The target is a DUF4399 domain-containing protein from Gammaproteobacteria.

Target sequence: MDKTFKVKFGVEGIALAPAGDQTANTGHHHLLIDVDQLPAENLPIPMDANHLHFGKAQTETEVTLTPGKHTLQLELGDKNHVPFNPVIVSKKITVTVK

Starting nanobody, numbered sequentially along the chain: EVQLQASGGGFVQPGGSLRLSCAASGSTLSNLVIGWFRQAPGKEREFVSAINNNRIIVSYYADSVKGRFTISRDNSKNTVYLQMNSLRAEDTATYYCAPGGIDGTFNPDGYWGQGTQVTVSS

Predicted complex (target, then binder):
Amino acid sequence: MDKTFKVKFGVEGIALAPAGDQTANTGHHHLLIDVDQLPAENLPIPMDANHLHFGKAQTETEVTLTPGKHTLQLELGDKNHVPFNPVIVSKKITVTVK
Amino acid sequence: EVQLQASGGGFVQPGGSLRLSCAASGSTLSNLVIGWFRQAPGKEREFVSAINNNRIIVSYYADSVKGRFTISRDNSKNTVYLQMNSLRAEDTATYYCAPGGIDGTFNPDGYWGQGTQVTVSS
């Protein structure tokens, strides 16, 4: 049975801004789902089913998990969707749904 | 590159329901976030809803449609659906589907297609 829960996005040291905002030292969250390795640091973070772009400076979302093991991790991208240097990421969490 | 075709529009009375389909050709939807957008005459195109295609299911809705619209997908049919319930006159628009970000804020340049017309009127 699928399970729905809320994921809160947190960040320190970098202000959140919508995608495309030109303000220096701002970024927005990318939710990495079942991703083993972080994206390349010098390229935009992929925009696909495993790398979800939240470009409205969101601080939370709801996620529904199918049965099995899943990993979730957040990574900040800058105004061009490129990871910061050094990368700003959350701990990777593992969630198991029966 | 995937090609998307929206269909299923029509004329419906307020309070009614319609189900839109977004069918892919050329490649599969399996690694794409697919969004629905709509545009009424004289207005800018606006985001409606999006869904990823993963074992972690993330669905996202514009505030104006939450609770009334449900997005889903069927990978065996390479199709994303938008179930629209409790339709209102303000839902009248041409509806389009396209790949993009989960909240509709980033869409690659691409073909939008002709869309499918939804008209809600007495």

All structures and binding effects described here are computed predictions, not measurements.

Trial 1 combines the binder mutations Asn31→Ala, Leu32→Ile and Asn54→Leu. In CDR1, Asn31 rests against target Asp48 and pairs its backbone with Ala49, which Leu32 grazes. Asn54 in CDR2 hydrogen bonds to the same alanine's backbone. If the binder takes on these mutations, its engagement with the target will likely be impaired. No reliable pose emerges, so the cause is unclear, and the starting sequence remains the working design.

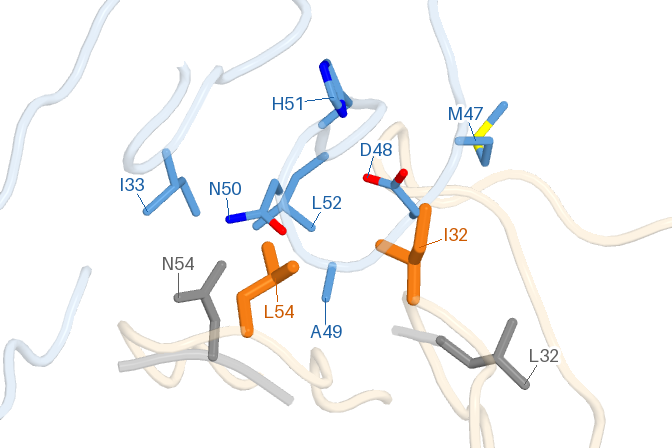
Asn54→Leu and Leu32→Ile, laid onto the earlier pose near target Asp48 and Ala49, with old side chains gray, new ones orange and target residues blue. The close-ups each come from a single predicted structure, whose polar contacts are dashed; some don't hold up in repeat predictions, and the text doesn't count them.

Trial 2 pairs Asn54→Gly, at the contact with target Ala49, with Ile102→Pro in CDR3, where isoleucine lies against target Leu52 and Phe54. The predicted effect is affinity-reducing. The binder cannot be placed with confidence, and the pair is dropped. Proline constrains the backbone and lacks an amide hydrogen, which may disturb CDR3, though the glycine could also contribute.

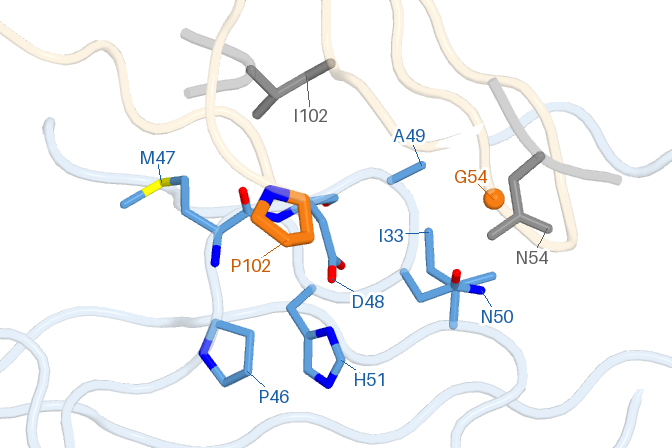
Ile102→Pro and Asn54→Gly, laid onto the earlier pose near target Met47, Asp48 and Ala49.

Trial 3 tests Gly101→Ser and Thr105→Ser in CDR3. Gly101 skims target Met47, and Thr105 sits against target Gly55 and Lys56. Engineered into the working design, these mutations largely preserve predicted binding. Both serines retain the old contacts, and Ser105 adds a hydrogen bond to target His53. However, binder Asn54 loses its bond to target Ala49, and binder Ile56 leaves target Leu65 and His70. Gains and losses may cancel, and neither mutation is kept.

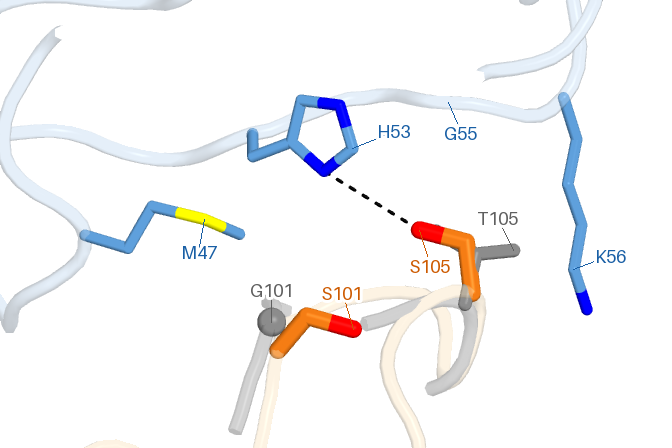
Thr105→Ser and Gly101→Ser beside target Met47, His53, Gly55 and Lys56.

Trial 4 introduces Phe106→Tyr and Pro108→Glu in CDR3. Phe106 leans on target Met47, while Pro108 has no lasting contact. The pair makes predicted binding little different. Tyr106 extends to target His53 and His81 while holding Met47, and Glu108 makes no steady contact. The wider footprint brings no net gain in this combination, so the working design is unchanged.

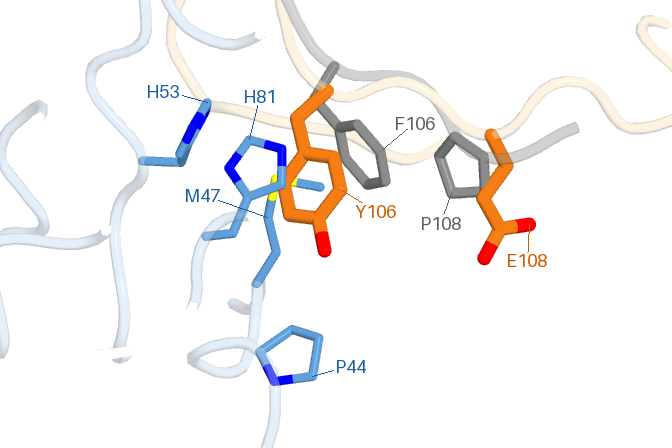
Phe106→Tyr and Pro108→Glu near target Met47, His53 and His81.

Trial 5 combines Asn31→Val, Arg55→Glu and Asp103→Gly. Asn31 meets target Asp48 and Ala49. Arg55 in CDR2 hydrogen bonds to target Thr66 and Lys69 and touches His70. Asp103 in CDR3 contacts target Phe54 and hydrogen bonds to Gln58 and the backbone of Gly55 and Lys56. With these mutations, engagement will likely be impaired. The pose is uncertain, and the set is discarded. Removing the Asp103 carboxylate is one plausible cause, and reversing the charge at position 55 is another.

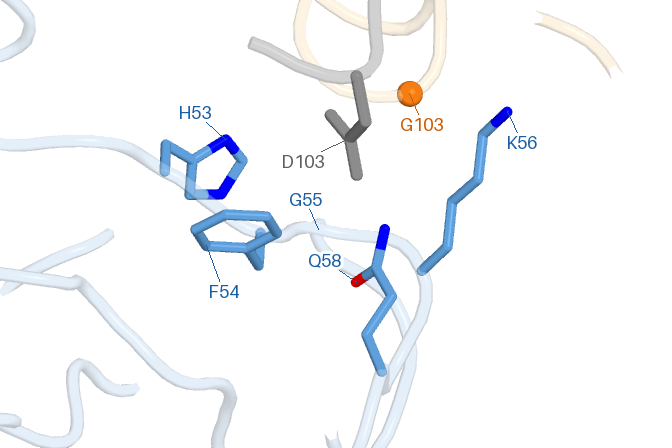
Asp103→Gly, laid onto the earlier pose beside target Gly55, Lys56 and Gln58.

Trial 6 tests Asn54→Asp, Phe106→Asp and Pro108→Arg. Asn54 bonds to target Ala49, Phe106 contacts target Met47, and Pro108 has no regular partner. The predicted effect is affinity-enhancing, and the variant becomes the working design. Asp54 gives up Ala49 and just reaches target Thr66, Asp106 stays against Met47, and Arg108 makes no steady contact. Binder Ile56 also loses target His70. These contacts do not explain the gain, but they suggest that the bond from position 54 to Ala49 is dispensable.

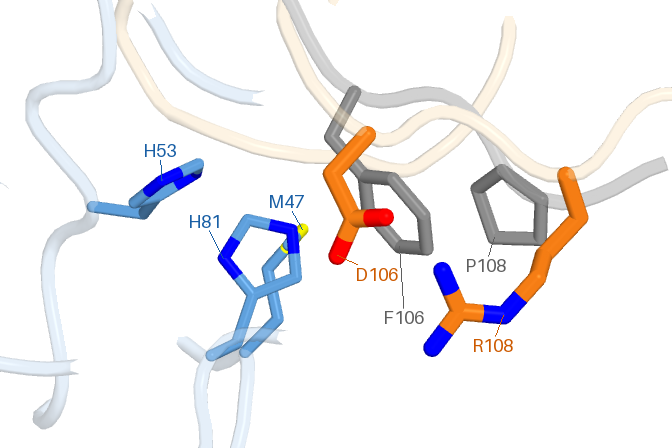
Phe106→Asp and Pro108→Arg near target Met47, His53 and His81.

Trial 7 pairs Leu32→Val with Asp103→Ser. Leu32 only brushes target Ala49, whereas Asp103 hydrogen bonds to target Gly55, Lys56 and Gln58. In the working design, these mutations greatly loosen predicted binding. No dependable pose remains, and both are rejected. Serine is shorter than aspartate and uncharged, so it probably cannot sustain the same bonds, although the valine is not tested separately.

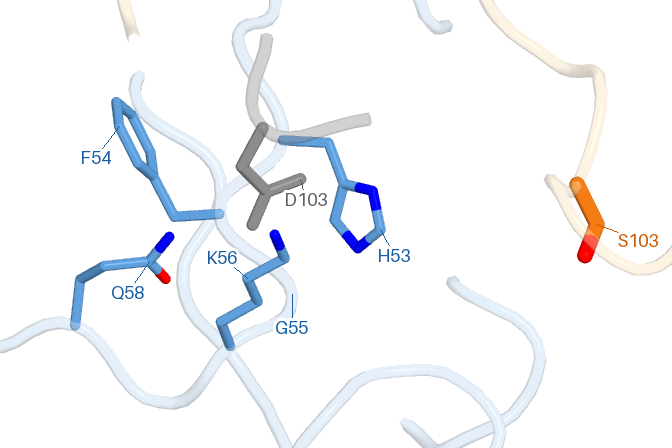
Asp103→Ser, laid onto the earlier pose beside target Gly55, Lys56 and Gln58.

Trial 8 combines Ile56→Glu and Val58→Ile in CDR2 with Ile102→Thr. Ile56 nestles against target Ile33 and Leu65, Val58 against target Leu52 and Val63, and Ile102 against target Phe54. The set makes predicted binding much weaker. The complex cannot be modelled reliably, and the mutations are dropped. These contacts are all hydrophobic, so the charged glutamate and polar threonine are likely poor fits.

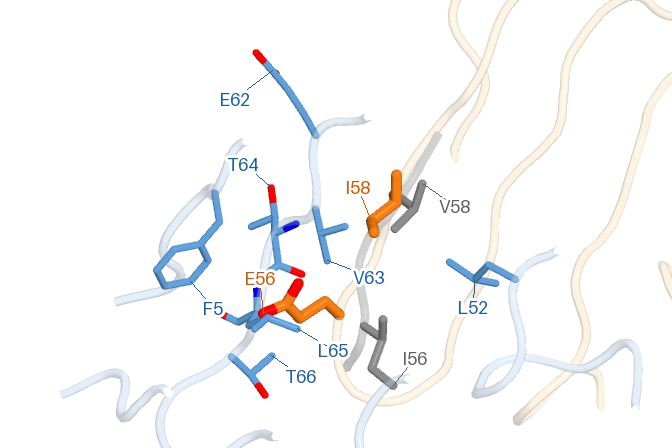
Ile56→Glu and Val58→Ile, laid onto the earlier pose near target Leu52, Val63 and Leu65.

Trial 9 introduces Val33→Tyr, Val58→Glu and Asp103→Tyr. Val33 in CDR1 grazes target Asp48 and Leu52, Val58 covers target Leu52 and Val63, and Asp103 bonds to target Gly55, Lys56 and Gln58. If the binder takes on these mutations, its engagement will likely be severely impaired. No convincing pose is found, and none is retained. Glutamate would put a charge on a nonpolar patch, and either tyrosine could crowd a site that held a small residue.

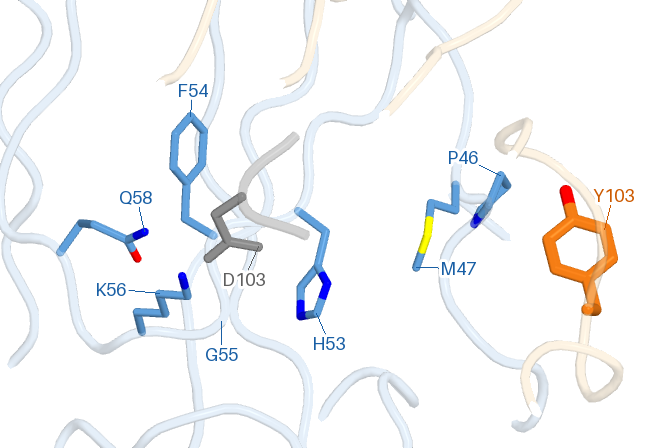
Asp103→Tyr, laid onto the earlier pose near target Phe54, Gly55, Lys56 and Gln58.

Trial 10 tests Ile57→Leu, Ile102→Ser and Asp103→Asn. Ile57 in CDR2 lies against target Thr64, backbone bonded to backbone. Ile102 contacts target Phe54, next to the Asp103 bonds to Gly55, Lys56 and Gln58. The predicted effect is strongly affinity-reducing. The binder's placement is unreliable, and the working design stands. Serine offers the phenylalanine little nonpolar surface, while asparagine swaps a charged acceptor oxygen for a donor group, so both CDR3 contacts may suffer.

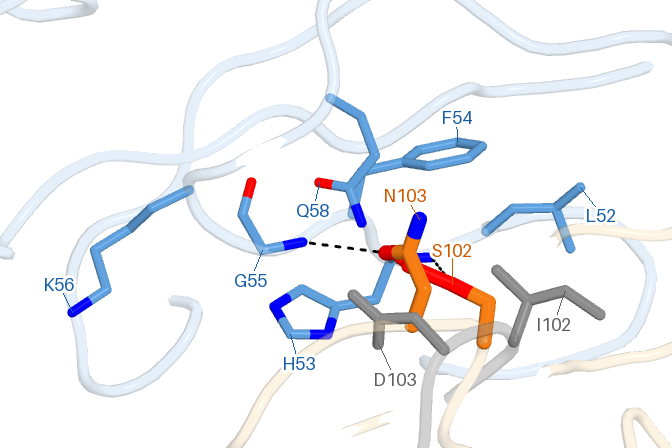
Asp103→Asn and Ile102→Ser near target Phe54, Gly55, Lys56 and Gln58.

Trial 11 pairs Gly100→Thr with Asn107→Tyr in CDR3. Gly100 skims target Met47, and Asn107 has no lasting contact. Engineered into the working design, the pair tightens predicted binding and is carried forward. Both new residues touch Met47 only lightly, so direct contacts explain little. Threonine is less flexible than glycine and may help steady the loop, but neither mutation can be credited alone.

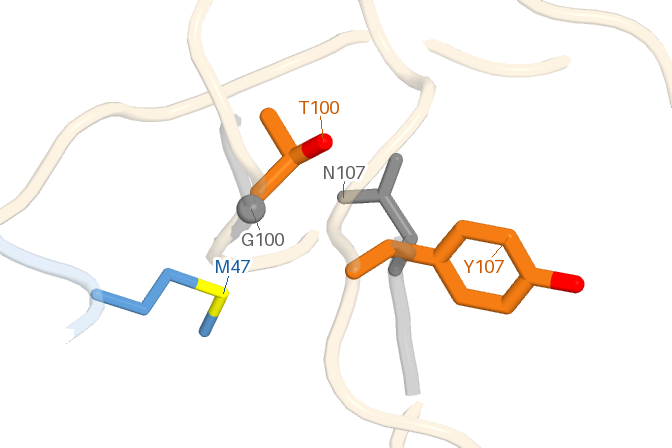
Asn107→Tyr and Gly100→Thr beside target Met47.

Trial 12 combines Ile56→Arg, Ile57→Met and Ile102→Leu. Ile56 now contacts target Ile33, Asn50 and Leu65, Ile57 pairs with target Thr64, and Ile102 rests on target Phe54. The mutations make predicted binding far weaker. The model gives no trustworthy pose, and the set is discarded. Arginine, like glutamate earlier, brings a charge to a largely hydrophobic site. Methionine also lacks the β-branching that may help position 57 hold an extended backbone.

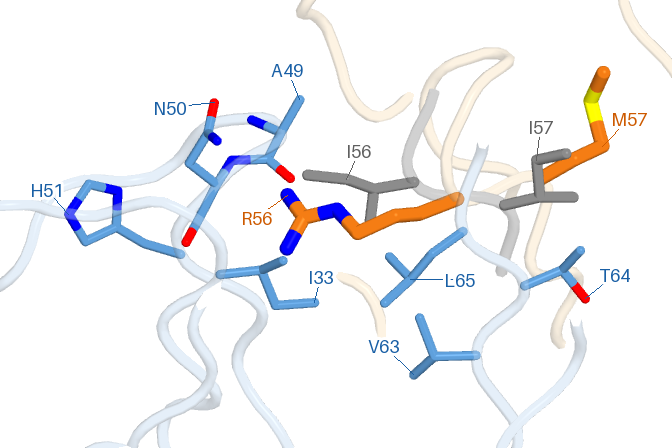
Ile56→Arg and Ile57→Met, laid onto the earlier pose near target Ile33, Asn50, Thr64 and Leu65.

Trial 13 introduces Asp106→Asn and Tyr107→Ser. Asp106 now lies against target Met47 and His81, and Tyr107 grazes Met47. With this pair, engagement will likely be impaired, and neither mutation is kept. Asn106 adds a contact with target His53 and a hydrogen bond to His81, but Ser107 has no steady partner. Binder Arg108, which touches Met47 in the working design, also loses that contact. Reduced coverage of the methionine may outweigh the new bond.

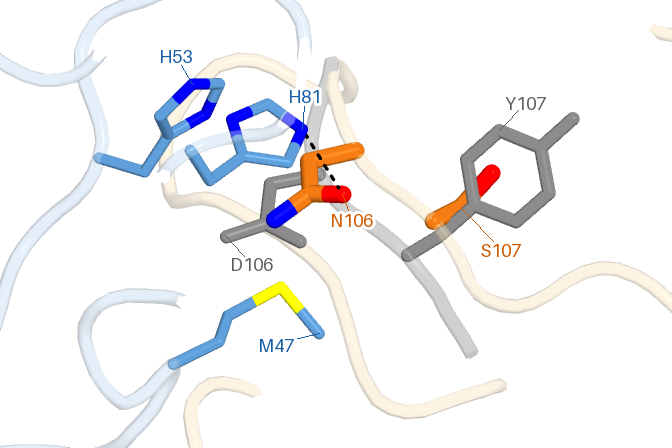
Asp106→Asn and Tyr107→Ser near target Met47, His53 and His81.

Trial 14 tests Asn52→Ile, Arg55→Thr and Asp106→Ser. Asn52 in CDR2 hydrogen bonds to the backbone of target Ala49, Arg55 pairs its backbone with that of target Thr66, and Asp106 contacts target Met47 and His81. The predicted effect is strongly affinity-reducing, so the set is rejected. Ile52 lies against target Ala49 and Leu52 without the hydrogen bond. Thr55 still bonds to Thr66, but no longer backbone to backbone. Ser106 keeps only Met47, which binder Arg108 again leaves. The added nonpolar contact apparently cannot offset these losses.

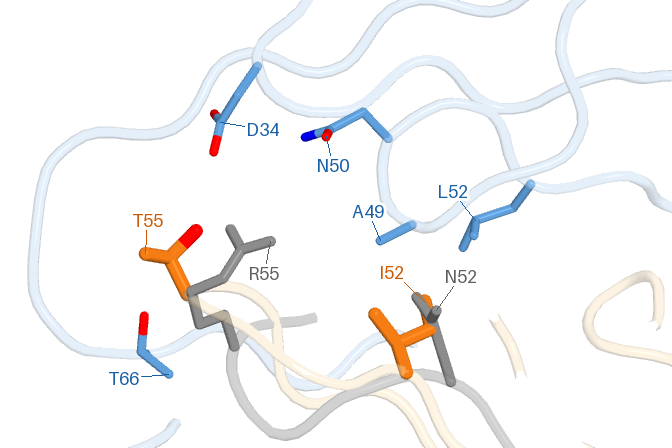
Arg55→Thr and Asn52→Ile near target Ala49, Leu52 and Thr66.

Trial 15 pairs Asn52→Met, at the hydrogen bond to target Ala49, with Ile57→Gln, at the backbone pairing with target Thr64. In the working design, these mutations sharply loosen predicted binding. No pose is well supported, and both are dropped. Methionine, like isoleucine, cannot replace the asparagine amide, and glutamine again removes β-branching at position 57. Either change could account for the decline.

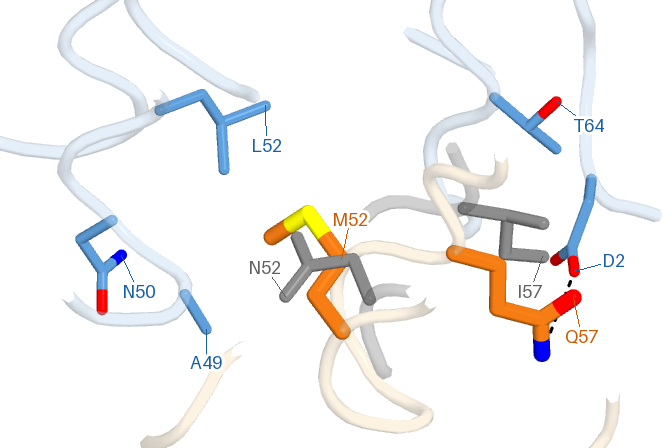
Ile57→Gln and Asn52→Met, laid onto the earlier pose near target Ala49 and Thr64.

Trial 16 combines Asn53→Trp with Asp103→Asn. Asn53 in CDR2 brushes target Ala49, while Asp103 contacts target Phe54 and bonds to Gly55, Lys56 and Gln58. The pair makes predicted binding much weaker and is not retained. The binder adopts a different pose, in which Asn103 bonds to the backbone of target Thr96 and Trp53 has no steady contact. The original site may depend on the carboxylate, although the bulky tryptophan could also displace the binder.

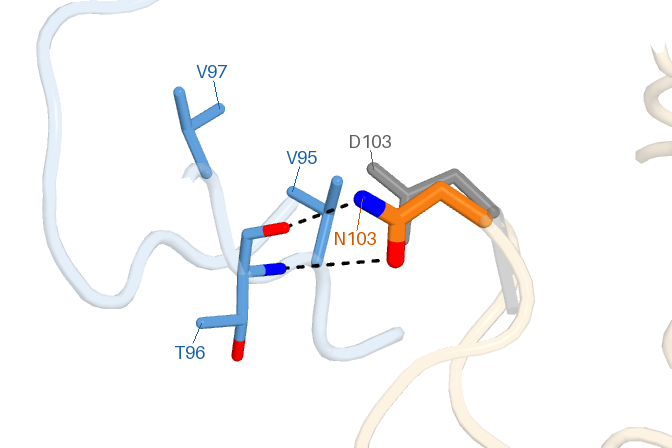
Asp103→Asn, with the old binder laid onto the new pose beside target Val95, Thr96 and Val97.

Trial 17 introduces Leu32→Phe and Asp106→Tyr. Leu32 grazes target Ala49, and Asp106 sits against target Met47 and His81. If the binder takes on this pair, its engagement will likely be enhanced, and the variant becomes the working design. Phe32 still only grazes Ala49. Tyr106 spreads across target His30, Met47, His53 and His81 and hydrogen bonds to the backbone of Ile45, while binder Asp103 loses the bond from its own backbone to target Lys56. A ring tipped with a hydroxyl plausibly suits this histidine-rich patch. However, Phe32 may contribute, and Tyr106 gave no net gain in the different setting of trial 4.

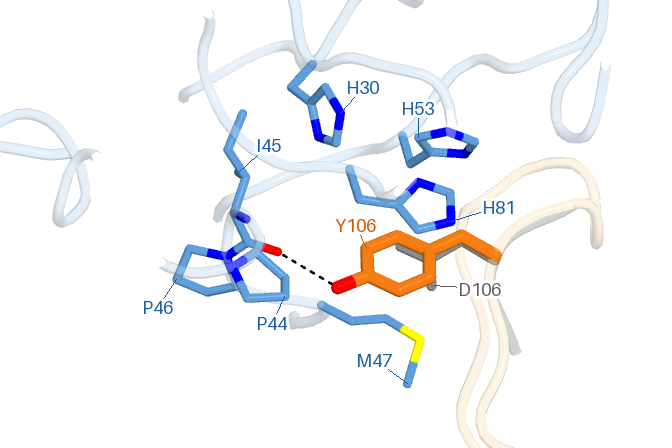
Asp106→Tyr among target His30, Ile45, Met47, His53 and His81.

This variant is the best design overall. It carries Leu32→Phe, Asn54→Asp, Gly100→Thr, Phe106→Tyr, Asn107→Tyr and Pro108→Arg and is predicted to bind far better than the starting nanobody, with moderate confidence in the modelled interface.

Final sequence: EVQLQASGGGFVQPGGSLRLSCAASGSTLSNFVIGWFRQAPGKEREFVSAINNDRIIVSYYADSVKGRFTISRDNSKNTVYLQMNSLRAEDTATYYCAPTGIDGTYYRDGYWGQGTQVTVSS

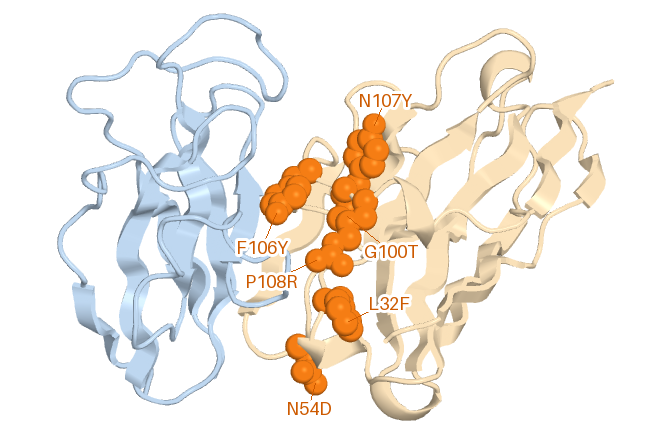
The final complex, with the target pale blue, the binder pale orange and side chains that differ from the start as orange spheres.

The predictions favor a binder anchored through CDR2 and CDR3, although every trial changes several residues and single-position preferences remain inferences. In CDR2, they favor an amide at position 52 for the backbone of target Ala49, which binder Asn31 also engages. Arg55 and the β-branched Ile57 pair their backbones with target Thr66 and Thr64. Positions 56 and 58 suit aliphatic side chains facing target Ile33, Leu65, Leu52 and Val63, and framework Tyr60 adds a hydrogen bond to target Gln58.

In CDR3, the predictions favor isoleucine at position 102 against target Phe54 and aspartate at 103 for target Gly55, Lys56 and Gln58. Position 105 accepts a small hydroxyl side chain near target His53. The most promising room for change lies around target Met47 and the nearby histidines, where the best design places Tyr106, supported by Thr100, Tyr107 and Arg108. The changes to avoid are charges at binder positions 56 and 58, nonpolar replacements for Asn52, and substitutions of Ile57, Ile102 or Asp103. Every variant containing one of these is predicted to bind more weakly, including those with conservative replacements.